Interviewer: The target is a bacterial ABM domain-containing protein: MSVCRITTLTMKSKKGADDMVQNYVSTAASKFPEAEQLLQIRADDTTVIAISLYEDYAAMERADAQRNQSIDTNNDIESVDKKVGTVELNHS

The starting binder is an antibody Fv: VH: QVQLQQSGPRLVRPSQTLSLTCAISGDSITAGFYSWSWIRQSPSRGLEWLGRTIVAPFRYNDYAVSVKSRITVNPDTSRNQFTLQLNSVTPEDTALYYCARRDDLSIYFVFEYWGQGTLVTVSS VL: QSALTQPASVSGSPGQSITISCTGTSSDIGDYDLVTWYQQHPDKAPKVLLYNVSKRPSGVSSRFSGSKSGNTASLTISGLQAEDQADYHCSSFAAAPNVVFGGGTKLTVL

This is the structural model for those sequences.
Amino acid sequence: MSVCRITTLTMKSKKGADDMVQNYVSTAASKFPEAEQLLQIRADDTTVIAISLYEDYAAMERADAQRNQSIDTNNDIESVDKKVGTVELNHS
Amino acid sequence: QVQLQQSGPRLVRPSQTLSLTCAISGDSITAGFYSWSWIRQSPSRGLEWLGRTIVAPFRYNDYAVSVKSRITVNPDTSRNQFTLQLNSVTPEDTALYYCARRDDLSIYFVFEYWGQGTLVTVSS
Amino acid sequence: QSALTQPASVSGSPGQSITISCTGTSSDIGDYDLVTWYQQHPDKAPKVLLYNVSKRPSGVSSRFSGSKSGNTASLTISGLQAEDQADYHCSSFAAAPNVVFGGGTKLTVL
Repeated sequence: MSVCRITTLTMKSKKGADDMVQNYVSTAASKFPEAEQLLQIRADDTTVIAISLYEDYAAMERADAQRNQSIDTNNDIESVDKKVGTVELNHS
Repeated sequence: QVQLQQSGPRLVRPSQTLSLTCAISGDSITAGFYSWSWIRQSPSRGLEWLGRTIVAPFRYNDYAVSVKSRITVNPDTSRNQFTLQLNSVTPEDTALYYCARRDDLSIYFVFEYWGQGTLVTVSS
Repeated sequence: QSALTQPASVSGSPGQSITISCTGTSSDIGDYDLVTWYQQHPDKAPKVLLYNVSKRPSGVSSRFSGSKSGNTASLTISGLQAEDQADYHCSSFAAAPNVVFGGGTKLTVL
């Protein structure tokens, strides 16, 4: 059962969002090798949305294990929203 | 205060099914981002994770490879409890059985609350 | 099944410091900070002492500290007290969903 994790980051500044996106683009594929898909979405100047797909819940948890439980080393983050759900349709 | 209270038989004969219940008070089994596990302890193998059920955000189960052909963990949301069923037991299944809640919200991947333990003997 | 290696027993006198080791592989310990230490008194369930290698939950004495070097995590108990006499277990969640435990270490306070 495929699982999707959606993380919405609200950044304090456009520069913080720019830096976050650039770092994710350069590192995410190697950090999350079990992800079936990684999307980084710039929704506006201060809003970044990361979407990742996993084969199952445990694969998602192993990806979280790679990241540490704290995402809070970035002082430019204003807020974080995390949602997890089952993938009901995956069409490409 | 979250509490896990175990119940079930303490003697099971070889080839039968071991069944244990873990009743939850102080929180709901449907509370988000918790994993509800069974863990056993024996002198020969120490602590051994057996399996889990996740109820929220959606129903999901995982079992240890060593027992996955024989184990079922089921939530019962109406009674705020979850169960262990281990089929086809042998004397090697004799152990102290614990239920435990793993917290994924503030203290990642930690068994913070444990039941009182049930010593199950598998013997003729 | 991978297991984490702990010494079977350690001992110390009141007031001394002791260290318990927990050795695994790069995939359970070295590459991840997902080591948890549990204390277990006789006839009691395990209780969390440290998580993420070195972090203490609220209510755990600062006499308990943790560290990691390479593939070995360490629990250090300073100012040893009689009530510290217990079994100590390390675990790793790096192989989720599986939780891998060490064999346990019996601490005797002389």

Where do they meet?

Designer: All structures and binding outcomes here are computational estimates, not measurements. The site spans a helical stretch from Tyr57 to Thr73, strand residues including Lys82 and Val84 to Thr86, and nearby Met1 and Val3. Target residues have no prefix, while H: and L: mark the binder's heavy and light chains, each numbered sequentially.

Interviewer: L:Tyr32 rests against Ala65 and Gln66. Does L:p.Tyr32Asn push affinity up or down?

Designer: Neither direction, the prediction suggests. Asparagine only grazes Gln66, so the ring's packing seems dispensable here. The starting design remains the current lead.

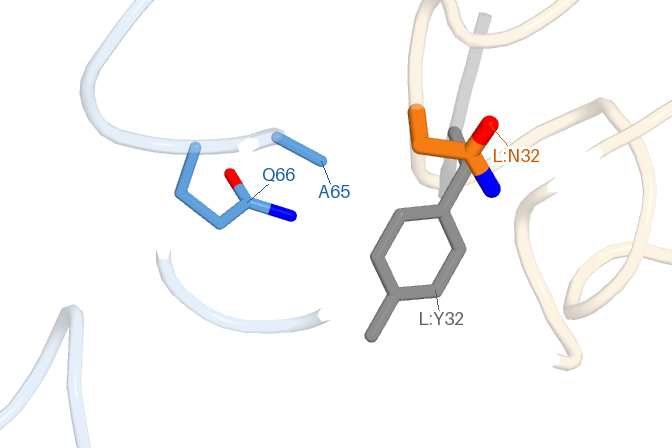
L:p.Tyr32Asn beside Ala65 and Gln66, with the old side chain gray, the new one orange and target residues blue. Only one of the repeated predictions is pictured each time, with dashes for its possible hydrogen bonds; the text follows the consensus of the predictions, so the two can differ.

Interviewer: H:Ile54 touches Tyr57, H:Tyr60 touches Met1, Asp56 and Tyr57, and H:Ile107 has no stable partner. Does H:p.Ile54Glu + H:p.Tyr60Trp + H:p.Ile107Leu gain or lose affinity?

Designer: It loses a great deal of predicted affinity, and no reliable pose emerges. A charge and a larger ring near Tyr57 may disrupt packing, but the edits cannot be separated.

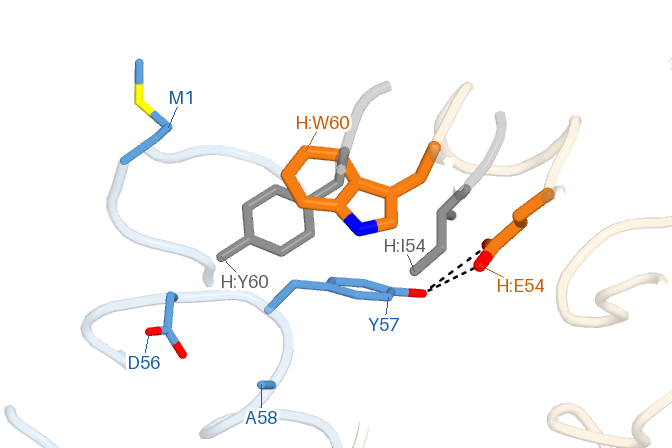
H:p.Tyr60Trp and H:p.Ile54Glu with Met1, Asp56, Tyr57 and Ala58.

Interviewer: H:Phe58 lies against Met1, Val3, Tyr57 and Val84 to Thr86. L:Asp33 has no consistent contact, and L:Ala94 brushes Arg62. If I introduce H:p.Phe58Arg + L:p.Asp33Tyr + L:p.Ala94Val, does binding go down?

Designer: Yes, predicted binding drops sharply, and the candidate cannot be placed with confidence. Arginine probably suits that largely nonpolar patch poorly, though the light-chain edits could contribute.

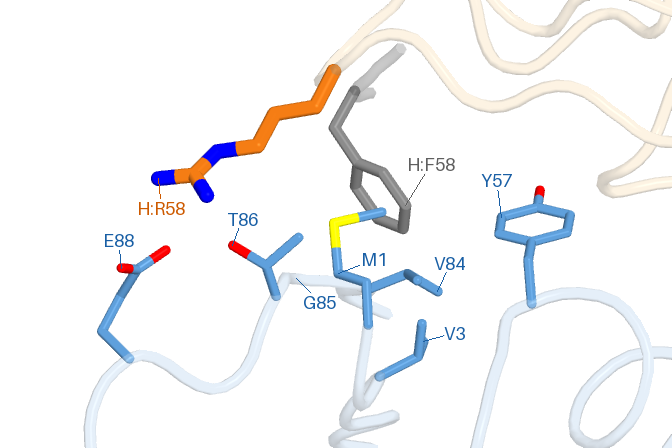
H:p.Phe58Arg, laid onto the earlier pose, among Met1, Val3, Tyr57 and Val84 to Thr86.

Interviewer: Back to the unengaged H:Ile107. Does H:p.Ile107Leu alone raise, lower or preserve binding?

Designer: It is predicted to preserve it, so the current lead stays. Leucine reaches Asn68 and Ile71, and L:Asp33 hydrogen-bonds to Gln69, without evident benefit. The earlier loss involving this edit therefore more likely came from H:Glu54 or H:Trp60.

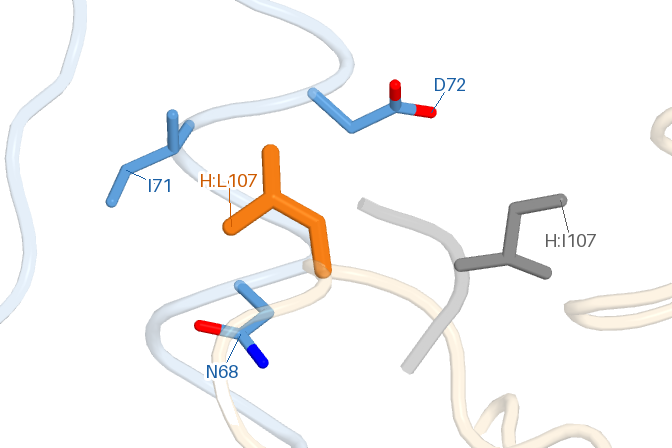
H:p.Ile107Leu near Asn68, Ile71 and Asp72, with the old binder laid onto the new pose.

Interviewer: H:Phe33 sits against Val84. Sort H:p.Phe33Leu into stronger binder, weaker binder or no change.

Designer: A much stronger predicted binder, and it becomes the current lead. Leucine keeps Val84, while H:Arg52 meets Tyr57, H:Ile107 meets Asp72, and H:Asp104 gains a backbone hydrogen bond with Lys82. The smaller side chain may let these particular loops settle closer.

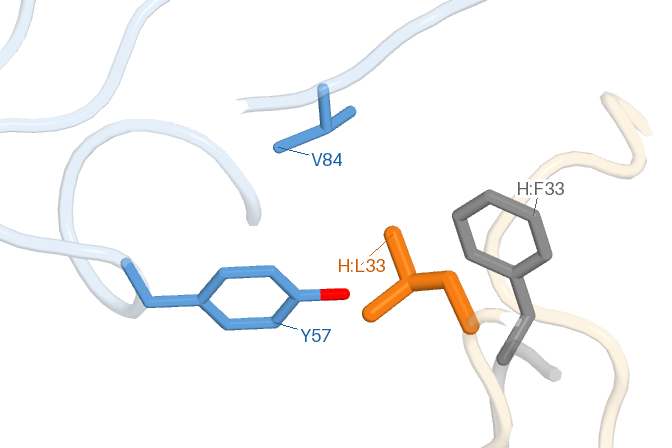
H:p.Phe33Leu beside Tyr57 and Val84.

Interviewer: H:Leu33 now shares Val84 with H:Phe58, which also covers Met1, Tyr57, Gly85 and Thr86. Should I prioritize H:p.Leu33Tyr + H:p.Phe58Gln?

Designer: No, computed binding falls steeply, leaving no trustworthy pose. Both candidates with a polar replacement for H:Phe58 fare badly, suggesting that its patch wants a hydrophobic ring, although neither isolates that edit.

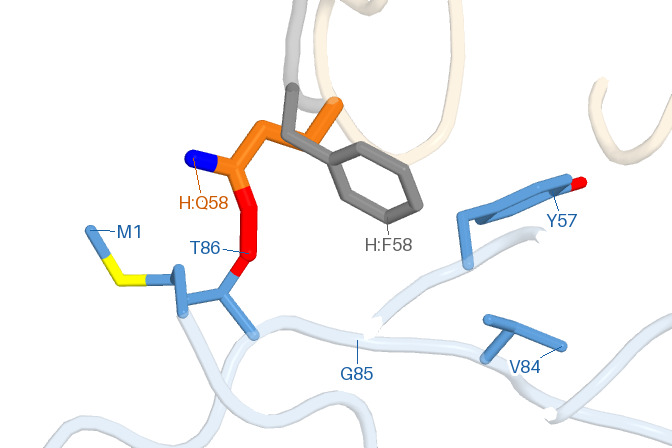
H:p.Phe58Gln with Met1, Tyr57 and Val84 to Thr86.

Interviewer: H:Leu33 touches Val84, H:Arg52 touches Tyr57 and pairs with Glu61, and H:Ile107 lies along Asn68, Ile71 and Asp72. Which way does H:p.Leu33Phe + H:p.Arg52Lys + H:p.Ile107Glu push affinity?

Designer: Up, in the prediction, making this the current lead. Phenylalanine contacts Tyr57 and Val84, lysine keeps the Glu61 salt bridge, and glutamate bridges to Arg67 and Lys82. Matching those positive charges is a plausible source of the gain, but the credit belongs to the combination.

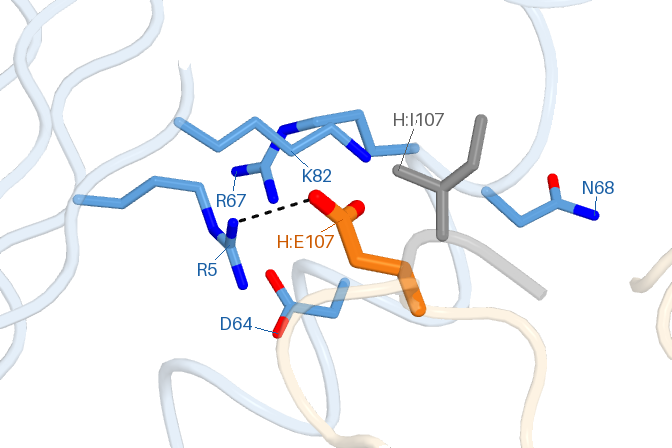
H:p.Ile107Glu near Asp64, Arg67, Asn68 and Lys82, with the old binder laid onto the new pose.

Interviewer: H:Tyr60 leans on Tyr57, H:Tyr108 skims Asn68, and L:Leu34 meets Ala65. Does H:p.Tyr60Asn + H:p.Tyr108Leu + L:p.Leu34Ile gain or lose affinity?

Designer: It is predicted to lose heavily. Asparagine still meets Tyr57, leucine has no lasting contact, and isoleucine touches Ala65 and Asn68. Tyr57 loses its packing with H:Phe33 and its hydrogen bond with H:Asp104, so a looser grip there may be responsible.

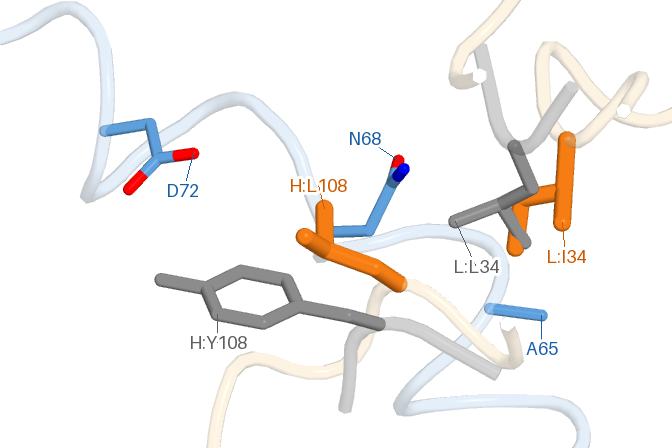
L:p.Leu34Ile and H:p.Tyr108Leu with Ala65, Asn68 and Asp72.

Interviewer: L:Phe93 presses against Arg62 and Ala65. If I introduce L:p.Phe93Ile, does binding go down?

Designer: Yes, modelled binding drops. Isoleucine keeps Ala65 but loses Arg62, and a new backbone hydrogen bond between H:Leu105 and Arg5 does not compensate. A broad ring probably covers this helix better than a short, branched chain.

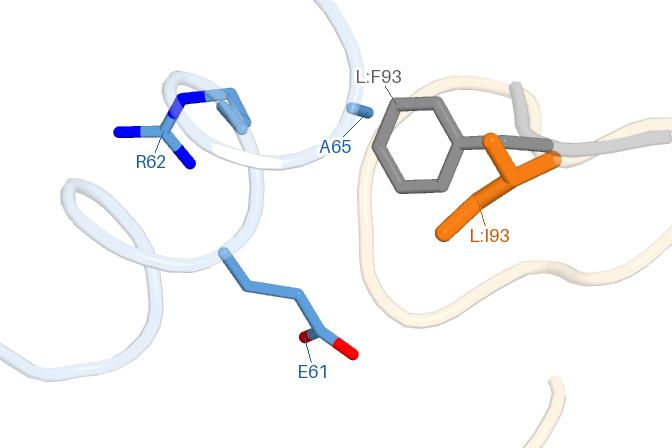
L:p.Phe93Ile beside Glu61, Arg62 and Ala65.

Interviewer: L:Leu34 touches Ala65, while L:Pro97 currently has no regular partner. Does L:p.Leu34Gln + L:p.Pro97Ala raise, lower or preserve binding?

Designer: It raises predicted binding, and both edits join the current lead. Glutamine packs against Asn68 and hydrogen-bonds to it, while alanine meets Glu61 and Arg62, although H:Arg102 loses its Glu61 salt bridge. Pairing two amides may help, as may freeing the loop from proline's constraint.

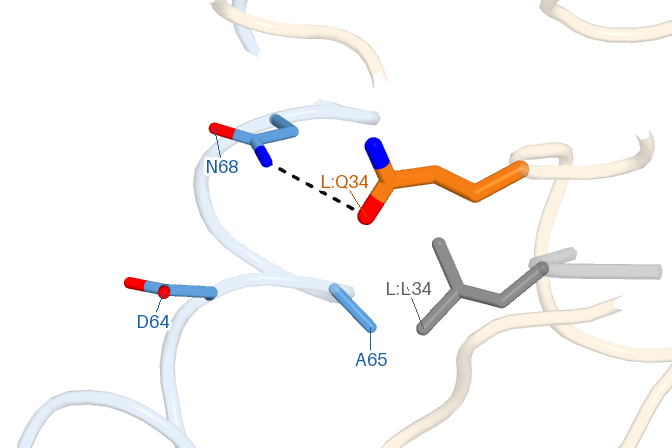
L:p.Leu34Gln with Asp64, Ala65 and Asn68.

Interviewer: L:Asn52 hydrogen-bonds to Asp72, L:Phe93 now rests on Asp64, and L:Ala94 grazes Ala65. Is L:p.Asn52Thr + L:p.Phe93Tyr + L:p.Ala94Gly stronger, weaker or unchanged?

Designer: About unchanged in predicted affinity, so it is not kept. Threonine only brushes Asp72, tyrosine and glycine skim the helix, and L:Gln34 loses Asn68, which instead forms a backbone hydrogen bond with H:Glu107. The contacts do not readily explain why this costs so little.

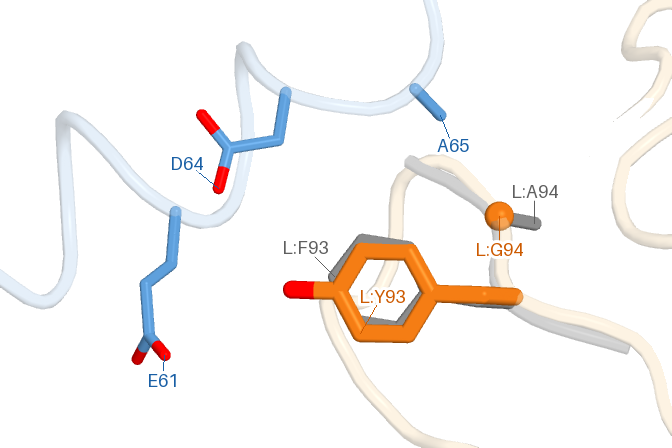
L:p.Phe93Tyr and L:p.Ala94Gly near Glu61, Asp64 and Ala65.

Interviewer: H:Lys52 pairs with Glu61, H:Glu107 pairs with Arg67 and touches Ile71, and L:Tyr32 covers Ala65 and Gln66. Should I prioritize H:p.Lys52Tyr + H:p.Glu107Tyr + L:p.Tyr32Met?

Designer: No, binding is expected to fall. The pose shifts, with H:Tyr52 hydrogen-bonding to Glu61 and H:Tyr107 lying against Asp64, Arg67 and Lys82. Methionine retains Ala65 and Gln66. Giving up the charge pairs probably hurts, even though H:Arg102 regains Glu61.

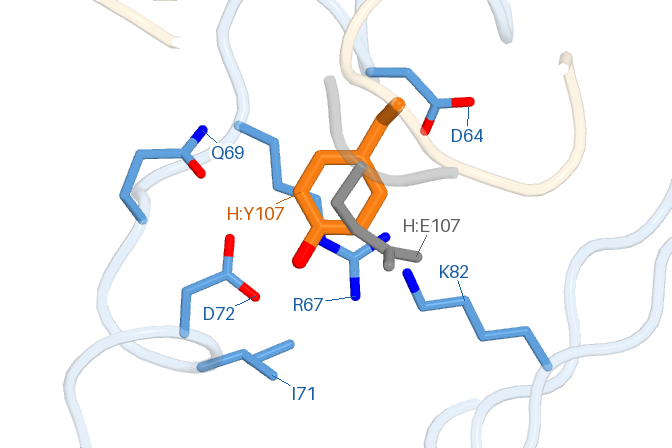
H:p.Glu107Tyr near Asp64, Arg67, Ile71 and Lys82, with the old binder laid onto the new pose.

Interviewer: H:Asp104 hydrogen-bonds to Tyr57 and has a backbone bond with Lys82, but sits near the similarly charged Glu61. L:Ala95 lightly touches Arg62 and Ala65. Does H:p.Asp104Gly + L:p.Ala95Asp push affinity up or down?

Designer: Down, by prediction. Glycine merely grazes Arg5 and Tyr57, L:Asp95 hardly reaches Arg62, and H:Glu107 trades Arg67 for Lys82. Lost hydrogen bonds may outweigh any relief from repulsion, though either edit could matter.

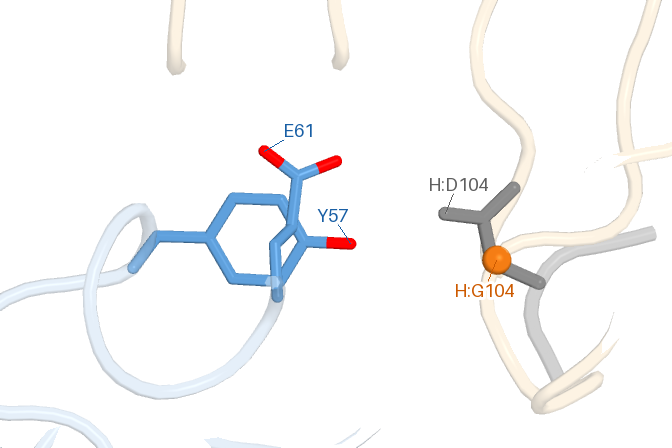
H:p.Asp104Gly beside Tyr57 and Glu61.

Interviewer: H:Tyr60 lies against Tyr57 and Ala58 and hydrogen-bonds to Glu61. Does H:p.Tyr60Asn alone gain or lose affinity?

Designer: It loses predicted affinity by a wide margin. Asparagine retains only Tyr57, and across the interface L:Gln34 lets go of Asn68. Tyrosine seems to supply a reach and surface that a short amide cannot. This edit could also account for the earlier loss in the candidate containing it.

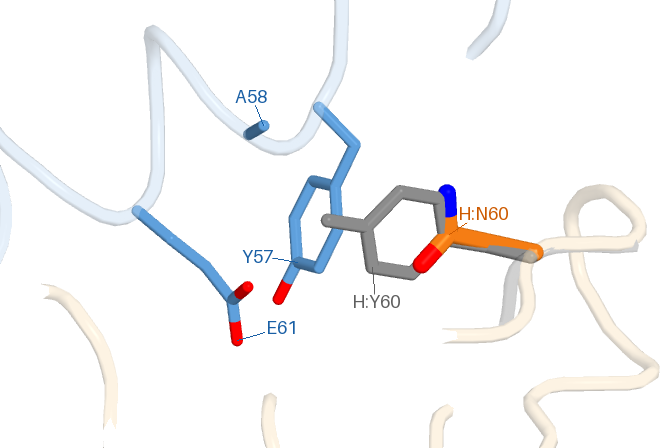
H:p.Tyr60Asn with Tyr57, Ala58 and Glu61.

Interviewer: Return to H:Asp104, bonded to Tyr57 and Lys82. If I introduce just H:p.Asp104Val, does binding go down?

Designer: Yes, computed binding drops. Valine keeps the backbone bond with Lys82, but its side chain cannot hydrogen-bond to Tyr57. As in the glycine candidate, H:Tyr60 also loses its bond to Glu61. Aspartate appears to support a polar network worth the nearby negative charge.

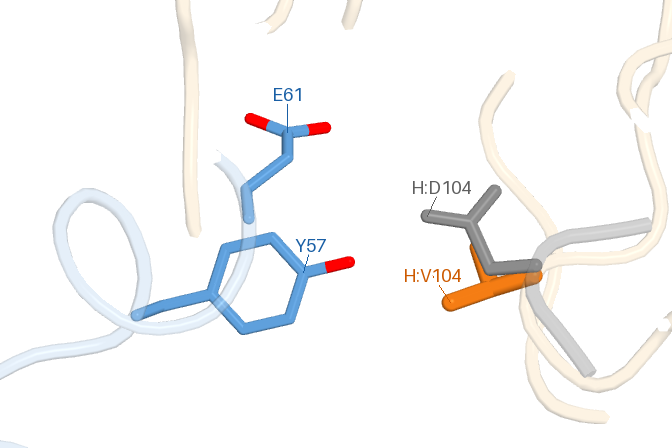
H:p.Asp104Val beside Tyr57 and Glu61.

Interviewer: H:Pro57 just reaches Val84, and L:Tyr32 covers Ala65 and Gln66. Where does H:p.Pro57Phe + L:p.Tyr32Ser belong: stronger, weaker or no change?

Designer: Much weaker, as modelled. Serine makes no sustained contact. The new phenylalanine covers Val84 to Thr86, while H:Phe58 loses Val3, Val84 and Gly85. Since shrinking L:Tyr32 is tolerated in the starting design, competition between the neighbouring rings seems the likelier cause.

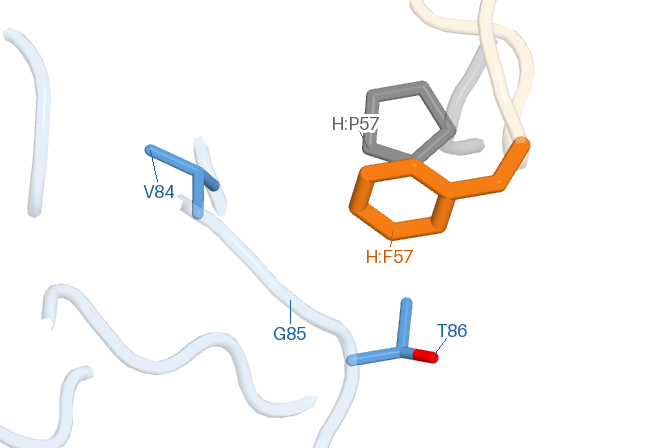
H:p.Pro57Phe with Val84, Gly85 and Thr86.

Interviewer: H:Phe33 contacts Tyr57 and Val84. L:Asp31 and L:Asp33 make backbone hydrogen bonds with Gln69, and L:Asp33 lies near Asp72. Does H:p.Phe33Leu + L:p.Asp31Arg + L:p.Asp33Asn raise, lower or preserve binding?

Designer: It lowers predicted binding. Leucine and arginine keep the old contacts, but asparagine only rests against Gln69. H:Tyr60 loses Ala58 and Glu61, and H:Glu107 approaches the negative Asp64. Leucine is favored in the starting design, so either the light-chain edits cost more than it brings or its benefit depends on its surroundings.

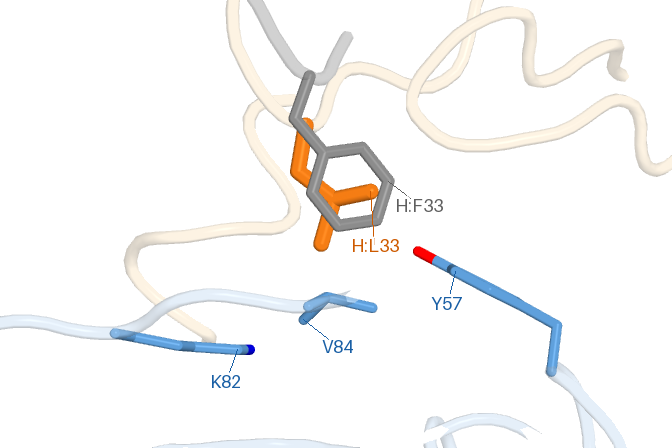
H:p.Phe33Leu near Tyr57, Lys82 and Val84.

Interviewer: Which candidate ranks best overall?

Designer: The current lead, which differs from the start by H:p.Arg52Lys + H:p.Ile107Glu + L:p.Leu34Gln + L:p.Pro97Ala. Its predicted binding is far better, with a confidently modelled interface. Its sequence is: VH: QVQLQQSGPRLVRPSQTLSLTCAISGDSITAGFYSWSWIRQSPSRGLEWLGKTIVAPFRYNDYAVSVKSRITVNPDTSRNQFTLQLNSVTPEDTALYYCARRDDLSEYFVFEYWGQGTLVTVSS VL: QSALTQPASVSGSPGQSITISCTGTSSDIGDYDQVTWYQQHPDKAPKVLLYNVSKRPSGVSSRFSGSKSGNTASLTISGLQAEDQADYHCSSFAAAANVVFGGGTKLTVL

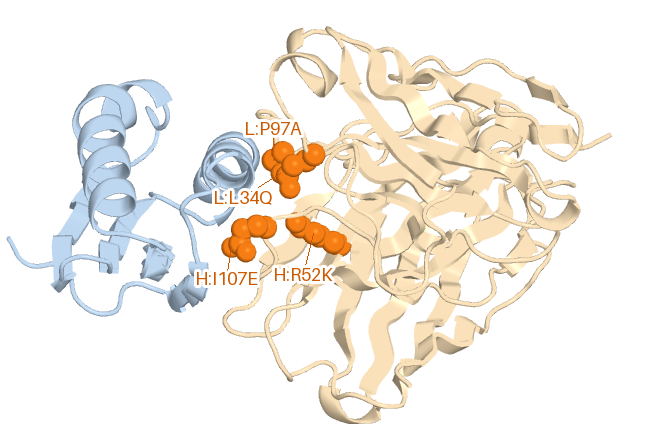
The whole final complex, with the target pale blue, the binder pale orange and side chains that differ from the start as orange spheres.

Interviewer: What does this target want from a binder?

Designer: The predictions favor hydrophobic cover over Tyr57 and the strand around Val84, supplied by H:Phe58, H:Ile54 and, depending on context, phenylalanine or leucine at H:33. Single edits most clearly support H:Tyr60 for packing and hydrogen bonding, H:Asp104 as a partner for Tyr57, and a ring at L:93.

Along the helix, they favor complementary charges and polar groups: H:Lys52 against Glu61, H:Glu107 against Arg67, and L:Gln34 beside Asn68, along with the small L:Ala97. That evidence comes from combined edits.

They argue against shortening H:Tyr60 or replacing H:Asp104 merely because Glu61 is close. More tentatively, they disfavor making H:Phe58 polar, crowding it with a bulky neighbour, or exchanging the salt bridges for aromatic packing.